# Side-chain substitutions at the interface of an antibody Fv with diphthamide biosynthesis protein 3

## Sequences and binding site

Target, eumetazoan diphthamide biosynthesis protein 3: MTVFHDEVEIEDFEYDEETETYYFPCPCGDRFAITKEDLENGEEVATCPSCSLIVKVIYDKEQFMCGEVIEAPKTSENKLELAQS

Starting Fv, heavy and light variable domains: VH: EVQLVESGGGVVQPGRSLRLSCAASGFTFSDSSMHWVRQAPGKGLEWVAVISFGHDDTYYADSVKGRFTISRDNSKSTLYLQMNNLRAEDTAVYYCARLNFVPRPDGGSVAFYFDYWGQGTLVTVSS VL: QSVLTQPPSVSAAPGQKVTISCSGSSSIIDGFGVSWYQQLPGTAPKLLIYDASSRHSGIPDRFSGSKSGTSATLGITGLQTGDEADYYCGTVDFRKPGFVFGGGTKLTVL

Modelled complex:
Amino acid sequence: MTVFHDEVEIEDFEYDEETETYYFPCPCGDRFAITKEDLENGEEVATCPSCSLIVKVIYDKEQFMCGEVIEAPKTSENKLELAQS
Amino acid sequence: EVQLVESGGGVVQPGRSLRLSCAASGFTFSDSSMHWVRQAPGKGLEWVAVISFGHDDTYYADSVKGRFTISRDNSKSTLYLQMNNLRAEDTAVYYCARLNFVPRPDGGSVAFYFDYWGQGTLVTVSS
Amino acid sequence: QSVLTQPPSVSAAPGQKVTISCSGSSSIIDGFGVSWYQQLPGTAPKLLIYDASSRHSGIPDRFSGSKSGTSATLGITGLQTGDEADYYCGTVDFRKPGFVFGGGTKLTVL
């Protein structure tokens, strides 16, 4: 049984075109990662490589099965960090 | 034995820069996320910055963003904090700390904590 | 300002028990575990408790921790004058990269 810490919308991830990977900050200081290819294959688990924490990625699977890229904000900060300032 | 030893503190004028170092030993430094935590005289602990080990990702408290840069040199097992445009409010003892974590039994959750701290180095920003 | 709230001070006589609270939202209290740190005068913080109730190596069992909903609690029994220190709770917040500390509690042993 997979127990996720939280669910994160794919729109809150930052996309890196060079690695074709979506990233979201982990509390350990590293990043959760899920690739575009993983999303196209219907994967919904993003894992932090440093601490192995997992989150469930919320996205429209039909949208990714067509090979589309979900654009995230281009800044190094996500929308949640802006609310804190 | 895990040891963290900070150095580089001193008295500097406002607007100047200072670089802190934290020499690590007794563990595999390259496998740890490392943090800076500061404490102004008579005040509580304030988290300052983190650098990860996997991607060298960095995050900062709002009070220091744009002025401070955390970095690491894994070949020297050393953590750094470059502090630019220092202000009186930056006067504090600066600690380096190692973040540790344990997986919880549920397999999807993790607990985080600072298991080892250095002795601290004092930075005084005064004209 | 602080997402974790502690009383500014507590006191008790030697040999007695004291508790120190750390209050926050249920998500921050339950999320990634509350840890407790002791800071003796003039020294660096030292880990006492992690994940709300687990003692760090070498910490005597008269230090204990618990949590309930929106609160974590550090308990100290058999108080000694050497326990006089500042105590901090801390944790991470999933939505804010980094670490947060409570404001600290000064324990006076009278």

Residues were numbered sequentially along each chain, without an antibody numbering scheme, and binder residues are marked heavy or light. All structures were predictions, and every binding outcome was computed from their interfaces rather than measured.

The site centred on the target segment from Phe24 to Phe32, in which two strands were joined by a loop at Pro27 and Cys28. It was flanked by target His5 to Val8 and Ser50 to Val55. Much of this surface was nonpolar, with charges supplied by target residues such as Asp6, Asp30 and Arg31. Each candidate was made from, and compared with, the best design up to that point, termed the parent sequence.

## The light-chain loops and the target's N-terminal segment

The first candidate carried light p.Phe32Ala, which removed a CDR-L1 ring lying against target His5, Pro27 and Leu53. The substitution was predicted to be neutral with respect to affinity, and the parent sequence was kept. The alanine made no steady contact, the pose shifted, and light Phe94 lost its packing with target Asp6, Val8 and Phe24. The ring at light position 32 appeared dispensable, although the contacts did not explain why these losses were tolerated.

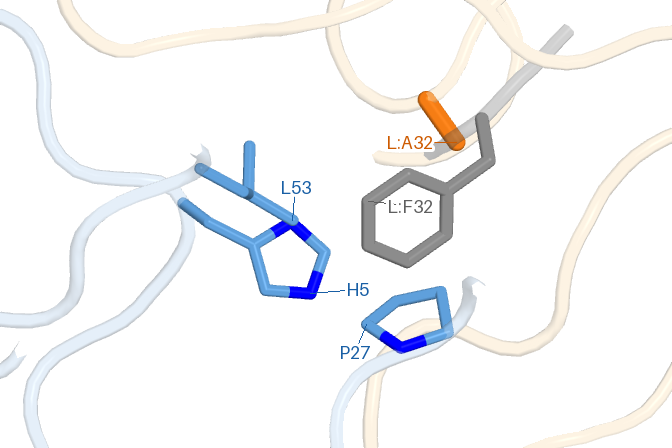
Light p.Phe32Ala is shown with the old side chain in gray, the new one in orange, and target His5, Pro27 and Leu53 in blue. Here and below, any dashes link polar atoms that lie close in one sampled model; only those that persist from model to model count as bonds in the text.

Light p.Arg95Ser replaced a CDR-L3 arginine that formed a salt bridge with target Asp6 and a hydrogen bond to the backbone of target Glu7. Upon this substitution, the complex was predicted to form about as readily, and the change was not adopted. Serine kept neither interaction. Exposed polar contacts often yield little net gain because water competes for both partners, which may have applied here.

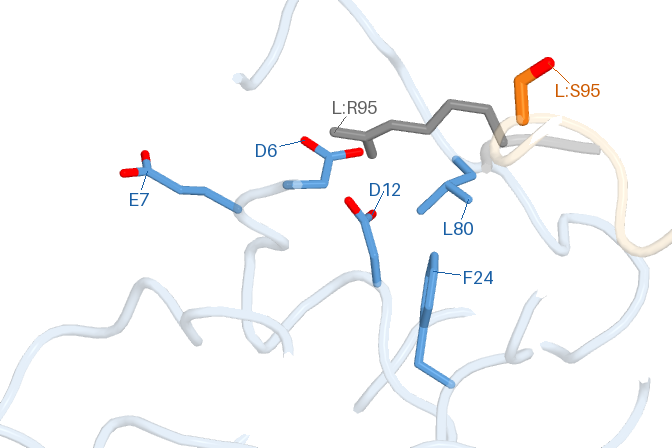
Light p.Arg95Ser is shown near target Asp6, Glu7, Asp12 and Phe24.

## The heavy-chain loops and light position 94

Heavy p.Ser52Arg was combined with heavy p.Gly107Leu. The CDR-H2 serine had rested on target Gly29, while the CDR-H3 glycine only grazed target Val3. Once both were replaced, the binder was expected to grip the target more loosely than the parent sequence did. No reliable pose was obtained. A charged side chain may have been unsuitable beside the target loop, or leucine may have restricted the CDR-H3 backbone, but the effects could not be separated.

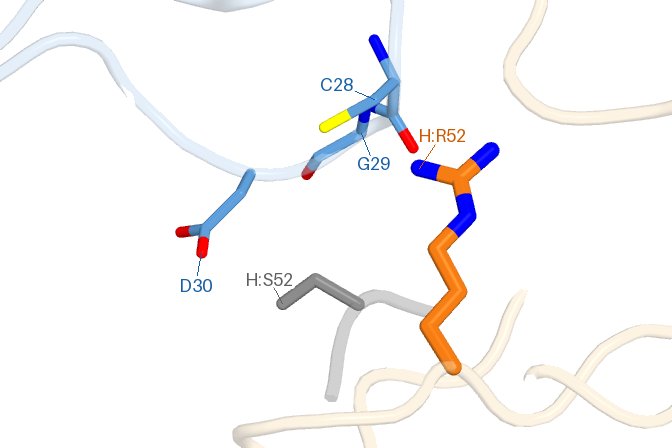
Heavy p.Ser52Arg is shown with target Cys28, Gly29 and Asp30.

The next candidate paired heavy p.Ser52Val, at the same contact with target Gly29, with light p.Phe94Ile. The light-chain phenylalanine had sat among target His5, Asp6, Val8, Phe24, Pro27, Phe32 and Val55. Relative to the parent sequence, the pair made the Fv a far poorer predicted binder. The complex could not be modelled with confidence. Isoleucine plausibly failed to fill a hydrophobic pocket suited to a flat ring, though the valine may also have contributed.

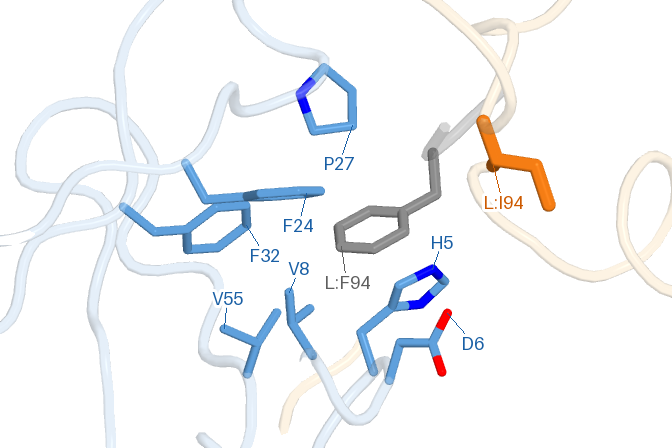
Light p.Phe94Ile is overlaid on the parent pose among target His5, Asp6, Val8, Phe24, Pro27, Phe32 and Val55.

Heavy p.Phe101Leu, at a CDR-H3 contact with target Cys51, was tested with light p.Arg95Ser, at the polar contacts with target Asp6 and Glu7. The substitutions reduced predicted affinity. Leucine still touched target Cys51, and serine again had no lasting partner. Because the serine had been neutral alone, the leucine was the likelier cause, perhaps because it offered less surface to the cysteine than a ring did.

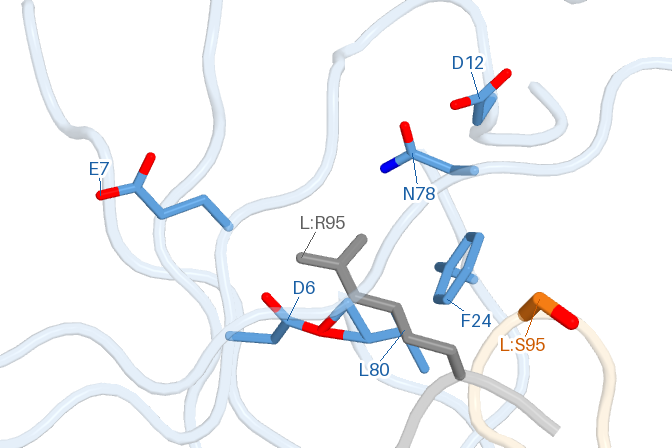
Light p.Arg95Ser is shown with target residues including Asp6, Glu7 and Phe24.

Heavy p.Phe53Tyr and light p.Phe94Tyr each added a hydroxyl, the former to a ring touching target Ser50 and the latter to the ring beside target Val8, Phe24 and Phe32. Upon these substitutions, the complex was predicted to form far less readily. No dependable binding geometry emerged. Burying an unpaired hydroxyl in the pocket around light position 94 would be costly, but an effect of heavy Tyr53 could not be excluded.

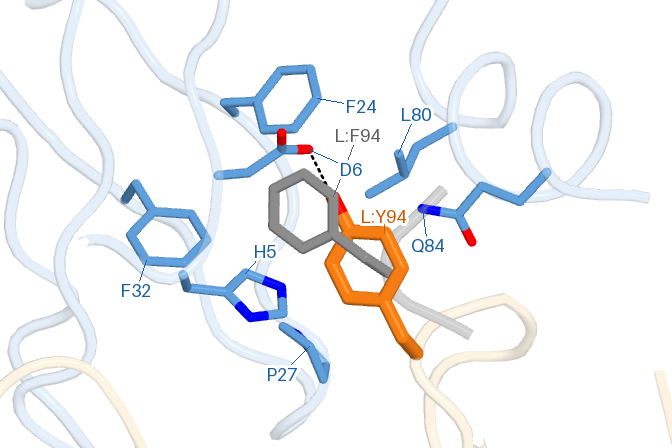
Light p.Phe94Tyr is shown near target His5, Asp6, Phe24, Pro27 and Phe32.

Heavy p.Ser52Tyr, made alone, enlarged the small residue resting on target Gly29. Once it was made, the binder was expected to grip the target more tightly, and this candidate became the parent sequence. Tyrosine packed against target Gly29, and heavy Gly54 gained a backbone-to-backbone hydrogen bond with the same residue. The ring may have seated CDR-H2 against the target loop so that the main chains could pair.

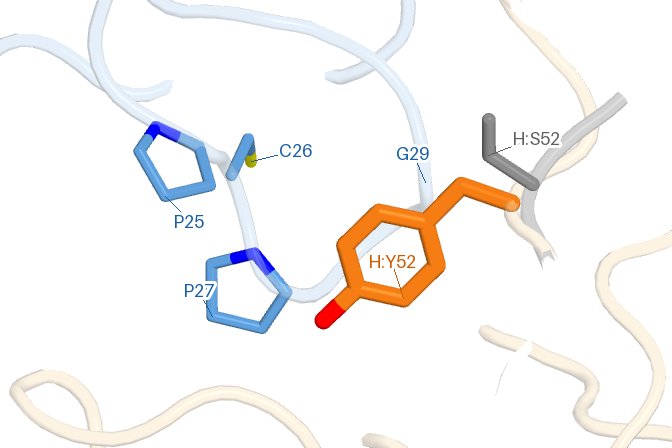
Heavy p.Ser52Tyr is shown with target Pro25, Cys26, Pro27 and Gly29, with the earlier binder overlaid on the new pose.

Light p.Phe94Asn placed a small amide where the ring had contacted target Val8, Phe24, Pro27, Phe32, Val55 and their neighbours. Relative to the parent sequence, it made the Fv a far poorer predicted binder. The Fv could not be placed reliably on the target. This single substitution isolated the importance of light Phe94 and, with the isoleucine and tyrosine candidates, suggested a pocket selective for a fully nonpolar ring.

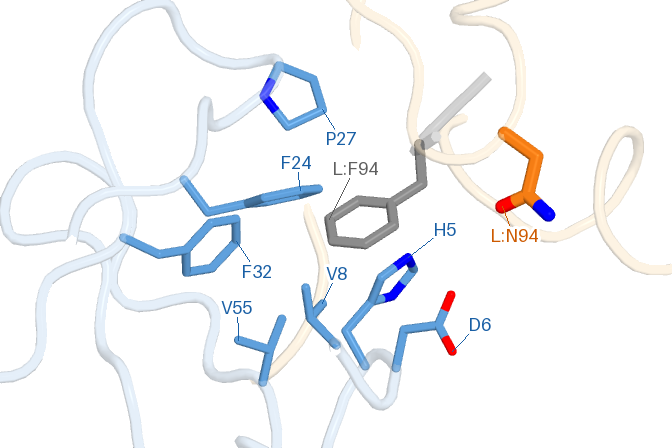
Light p.Phe94Asn is overlaid on the parent pose among target His5, Asp6, Val8, Phe24, Pro27, Phe32 and Val55.

## Contacts along target Pro25 to Arg31

Heavy p.Tyr59Glu and light p.Val92Thr altered residues that lay against target Pro25 and Pro27, respectively. The substitutions greatly reduced predicted affinity. Neither new side chain held a steady contact. In CDR-H2, heavy Gly54 lost its backbone bond to target Gly29, heavy Asp57 lost its salt bridge to target Arg31, and heavy His55 switched its hydrogen bond from target Asp30 to Arg31. Polar groups were probably poor partners for the proline rings, although the share of each substitution was unknown.

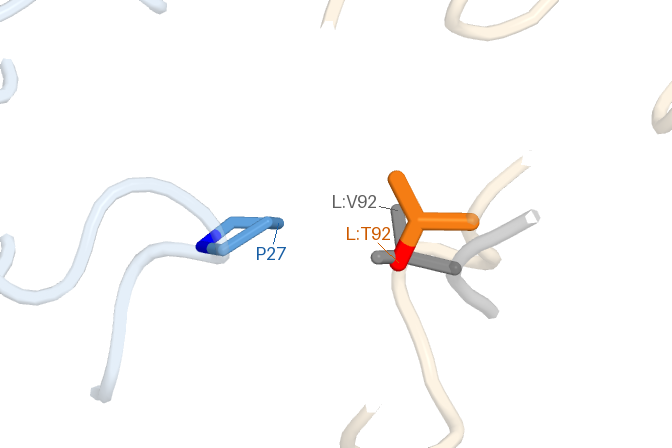
Light p.Val92Thr is shown beside target Pro27.

Heavy p.Asp57Gln removed the charge from the residue that formed the salt bridge with target Arg31. Upon this substitution, the complex was predicted to form less readily. Glutamine merely packed against the arginine, to which heavy His55 gained a hydrogen bond. These contacts apparently did not replace the charge pair, which seemed to matter more than the one at target Asp6.

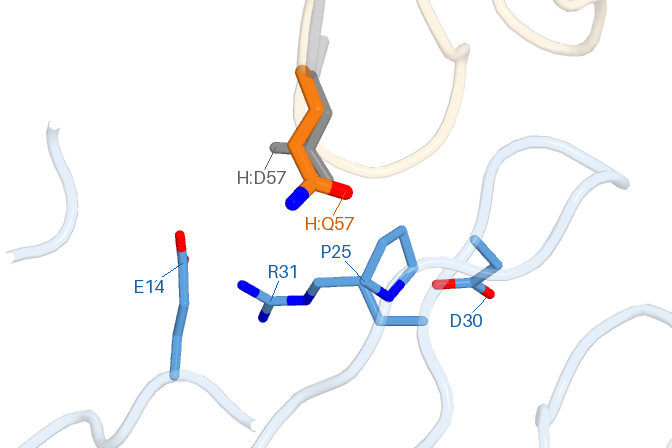
Heavy p.Asp57Gln is shown with target Glu14, Pro25, Asp30 and Arg31, with the earlier binder overlaid on the new pose.

Heavy p.His55Phe was combined with light p.Pro97Met. The histidine had hydrogen-bonded to target Asp30 and leaned on Arg31, while the proline touched target Pro25. Once both were made, the binder was expected to grip more tightly than the parent sequence did, and both were carried forward.

Heavy Phe55 kept the packing with target Arg31 without the hydrogen bond, and light Met97 reached target Phe24 as well as Pro25. Heavy Tyr52 added contacts with target Pro25 and Cys26, whereas some light-chain contacts, including the salt bridge to target Asp6, were lost. Broader nonpolar coverage of the central segment probably outweighed those losses, but neither substitution could be credited alone.

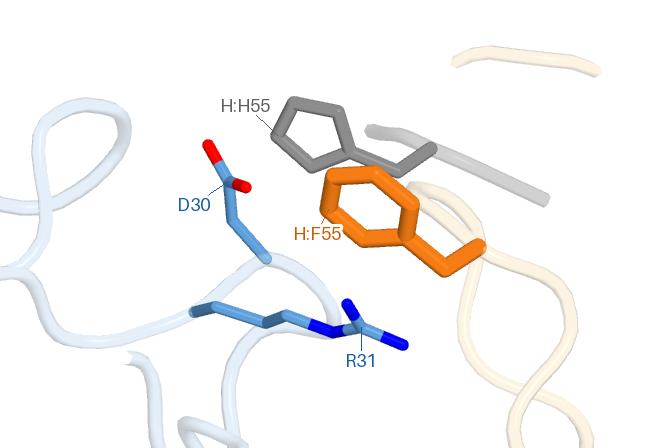
Heavy p.His55Phe is shown with target Asp30 and Arg31.

The next candidate carried heavy p.Tyr52Phe and heavy p.Gly54Val. The tyrosine had covered target Pro25, Cys26, Pro27 and Gly29, and the glycine supplied the backbone bond to target Gly29. Relative to the parent sequence, the pair made the Fv a better predicted binder, and it became the new parent sequence.

Heavy Phe52 kept the tyrosine's contacts except target Pro25. Heavy Val54 preserved the backbone bond and added packing against target Gly29 and Asp30. Light Met97 also reached target Pro27, and light Arg95 regained its salt bridge. The hydroxyl thus appeared unnecessary, and valine may have filled space left by glycine, although the two contributions were not separated.

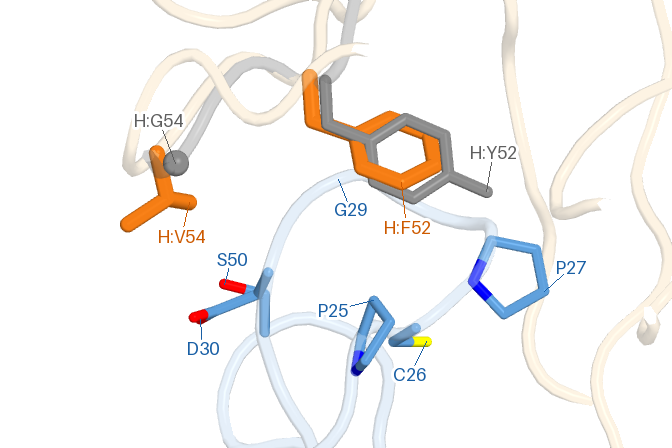
Heavy p.Tyr52Phe and p.Gly54Val are shown near target Pro25, Cys26, Pro27, Gly29 and Asp30.

Heavy p.Val54Lys and light p.Val92Met lengthened two side chains, the former against target Gly29 and Asp30 and the latter against target Pro27. Together they were neutral with respect to predicted affinity and were not retained. Lysine kept the backbone bond and touched target Asp30 without forming a salt bridge, while methionine still covered target Pro27. Both positions seemed to accept longer side chains when those interactions survived.

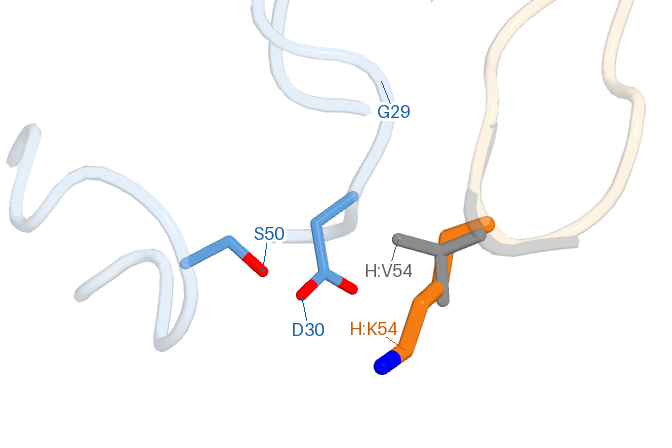
Heavy p.Val54Lys is shown with target Gly29, Asp30 and Ser50.

Heavy p.Val54Ile, again beside target Gly29 and Asp30, was paired with light p.Asp93Arg, at a residue with no steady target contact. Upon these substitutions, the complex was predicted to form less readily. Isoleucine reproduced the valine's interactions and arginine found no partner, so the contacts did not explain the result. An indirect effect of the charge reversal on CDR-L3 was one possibility.

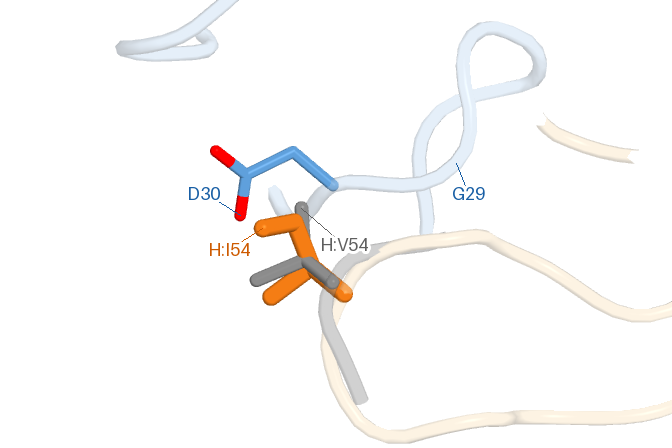
Heavy p.Val54Ile is shown with target Gly29 and Asp30, with the earlier binder overlaid on the new pose.

Heavy p.Phe53Ile replaced a ring that by then lay over target Cys28 and Gly29. Once it was made, the binder was expected to grip more loosely than the parent sequence did. Isoleucine touched target Gly29 and formed a backbone bond with it, but did not reach Cys28. Packing was also lost between heavy Val54 and target Gly29, and between heavy Leu99 and target Cys28. The ring probably helped to seat its neighbours, a role the added hydrogen bond did not fill.

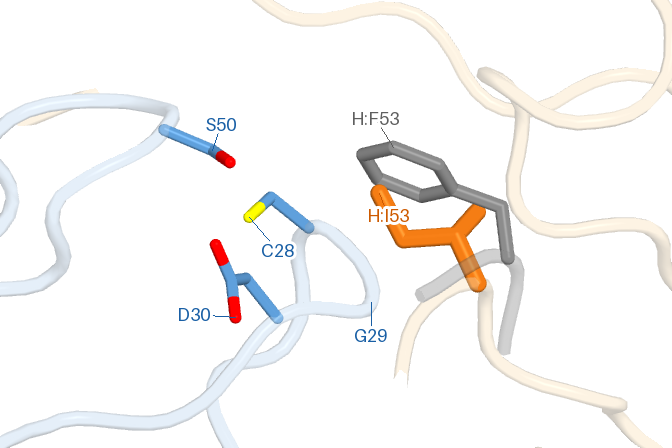
Heavy p.Phe53Ile is shown with target Cys28, Gly29, Asp30 and Ser50.

## CDR-L3 and the heavy-chain aromatic residues

Light p.Arg95Val placed a small nonpolar residue at the contact with target Asp6 and the Glu7 backbone. Relative to the parent sequence, it made the Fv an equivalent predicted binder, and arginine was kept. Valine did not engage the target, and light Phe94 lost contact with target Val55. As with serine, the polar interactions at this position appeared to contribute little.

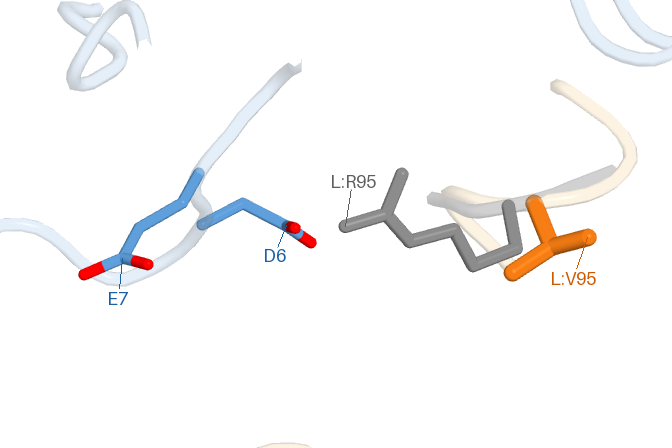
Light p.Arg95Val is shown with target Asp6 and Glu7.

Heavy p.Phe112Met was combined with light p.Met97Trp. The CDR-H3 phenylalanine had spanned target Pro27, Cys28 and Leu53, and the methionine covered target Phe24, Pro25 and Pro27. The substitutions reduced predicted affinity. Heavy Met112 no longer reached target Leu53, whereas light Trp97 kept its predecessor's contacts and hydrogen-bonded to the target Pro25 backbone. Light Phe94 gained target His5 but lost Val55. Either the missing heavy-chain ring or crowding by tryptophan could have been responsible.

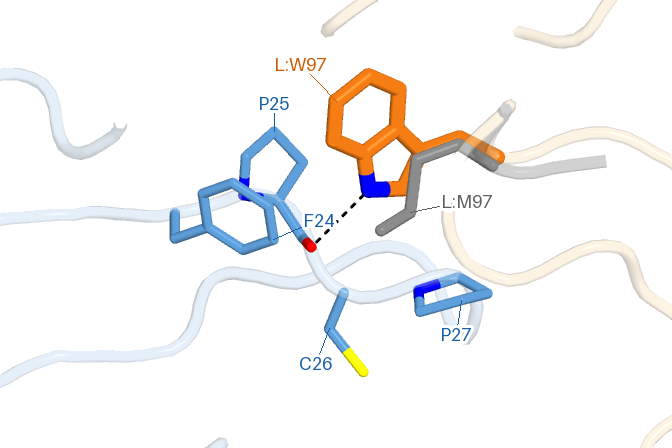
Light p.Met97Trp is shown with target Phe24, Pro25, Cys26 and Pro27.

Heavy p.Phe52Asn and heavy p.Tyr59Ile removed one ring from target Cys26, Pro27 and Gly29 and another from target Pro25. Upon these substitutions, the complex was predicted to form less readily. Asparagine touched target Gly29 and hydrogen-bonded to the Cys26 backbone, while isoleucine contacted target Leu80 in place of Pro25. Heavy Phe53 gained a backbone bond to target Gly29, but it and heavy Leu99 both lost target Cys28. New hydrogen bonds again seemed insufficient to offset lost aromatic packing.

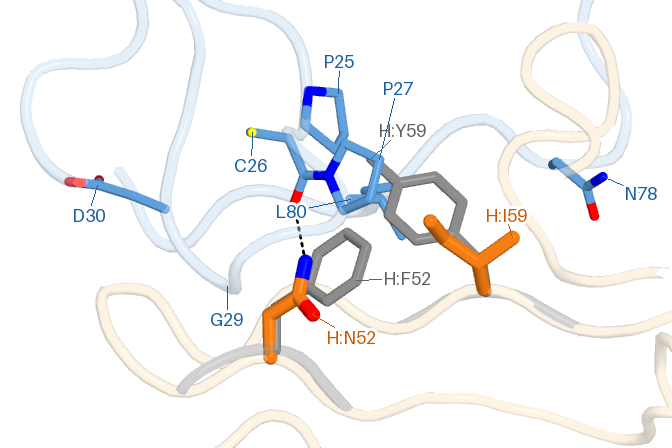
Heavy p.Phe52Asn and p.Tyr59Ile are shown near target Pro25, Cys26, Pro27, Gly29 and Leu80, with the earlier binder overlaid on the new pose.

## The interface as a whole

The best design overall had the following sequence: VH: EVQLVESGGGVVQPGRSLRLSCAASGFTFSDSSMHWVRQAPGKGLEWVAVIFFVFDDTYYADSVKGRFTISRDNSKSTLYLQMNNLRAEDTAVYYCARLNFVPRPDGGSVAFYFDYWGQGTLVTVSS VL: QSVLTQPPSVSAAPGQKVTISCSGSSSIIDGFGVSWYQQLPGTAPKLLIYDASSRHSGIPDRFSGSKSGTSATLGITGLQTGDEADYYCGTVDFRKMGFVFGGGTKLTVL

It differed from the start by heavy p.Ser52Phe (reached through tyrosine), heavy p.Gly54Val, heavy p.His55Phe and light p.Pro97Met. It was predicted to bind far better than the starting Fv, and its interface was modelled with confidence.

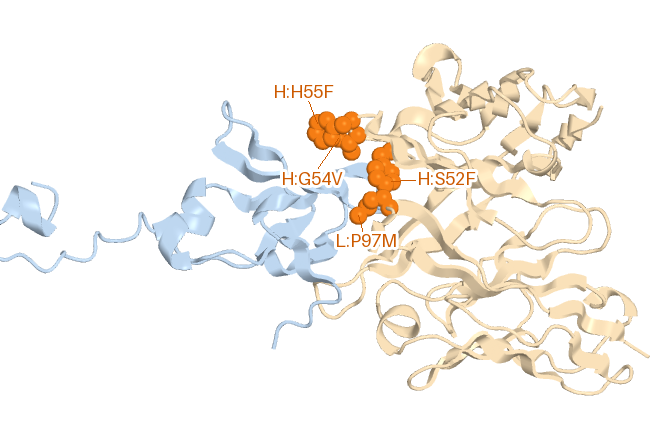
The final complex is shown with the target in pale blue, the binder in pale orange, and side chains that differ from the start as orange spheres.

The predictions favored broad nonpolar coverage of target Phe24 to Gly29, anchored by light Phe94 in the adjoining pocket. Aromatic rings were preferred at heavy positions 52 and 53, and probably at heavy 59, 101 and 112, where the evidence came from paired substitutions. Heavy Val54, heavy Phe55 and light Met97 each belonged to a favored pair, and nonpolar residues at light position 92 preserved contact with target Pro27. Among polar interactions, the predictions favored heavy Asp57 opposite target Arg31 and a backbone bond from heavy position 54 to target Gly29. Light positions 32 and 95 tolerated the smaller residues tested.

The predictions weighed most strongly against candidates that replaced light Phe94, even with tyrosine, or that put polar residues against both target prolines. They also disfavored neutralizing heavy Asp57 and trading aromatic packing on the central loop for additional hydrogen bonds.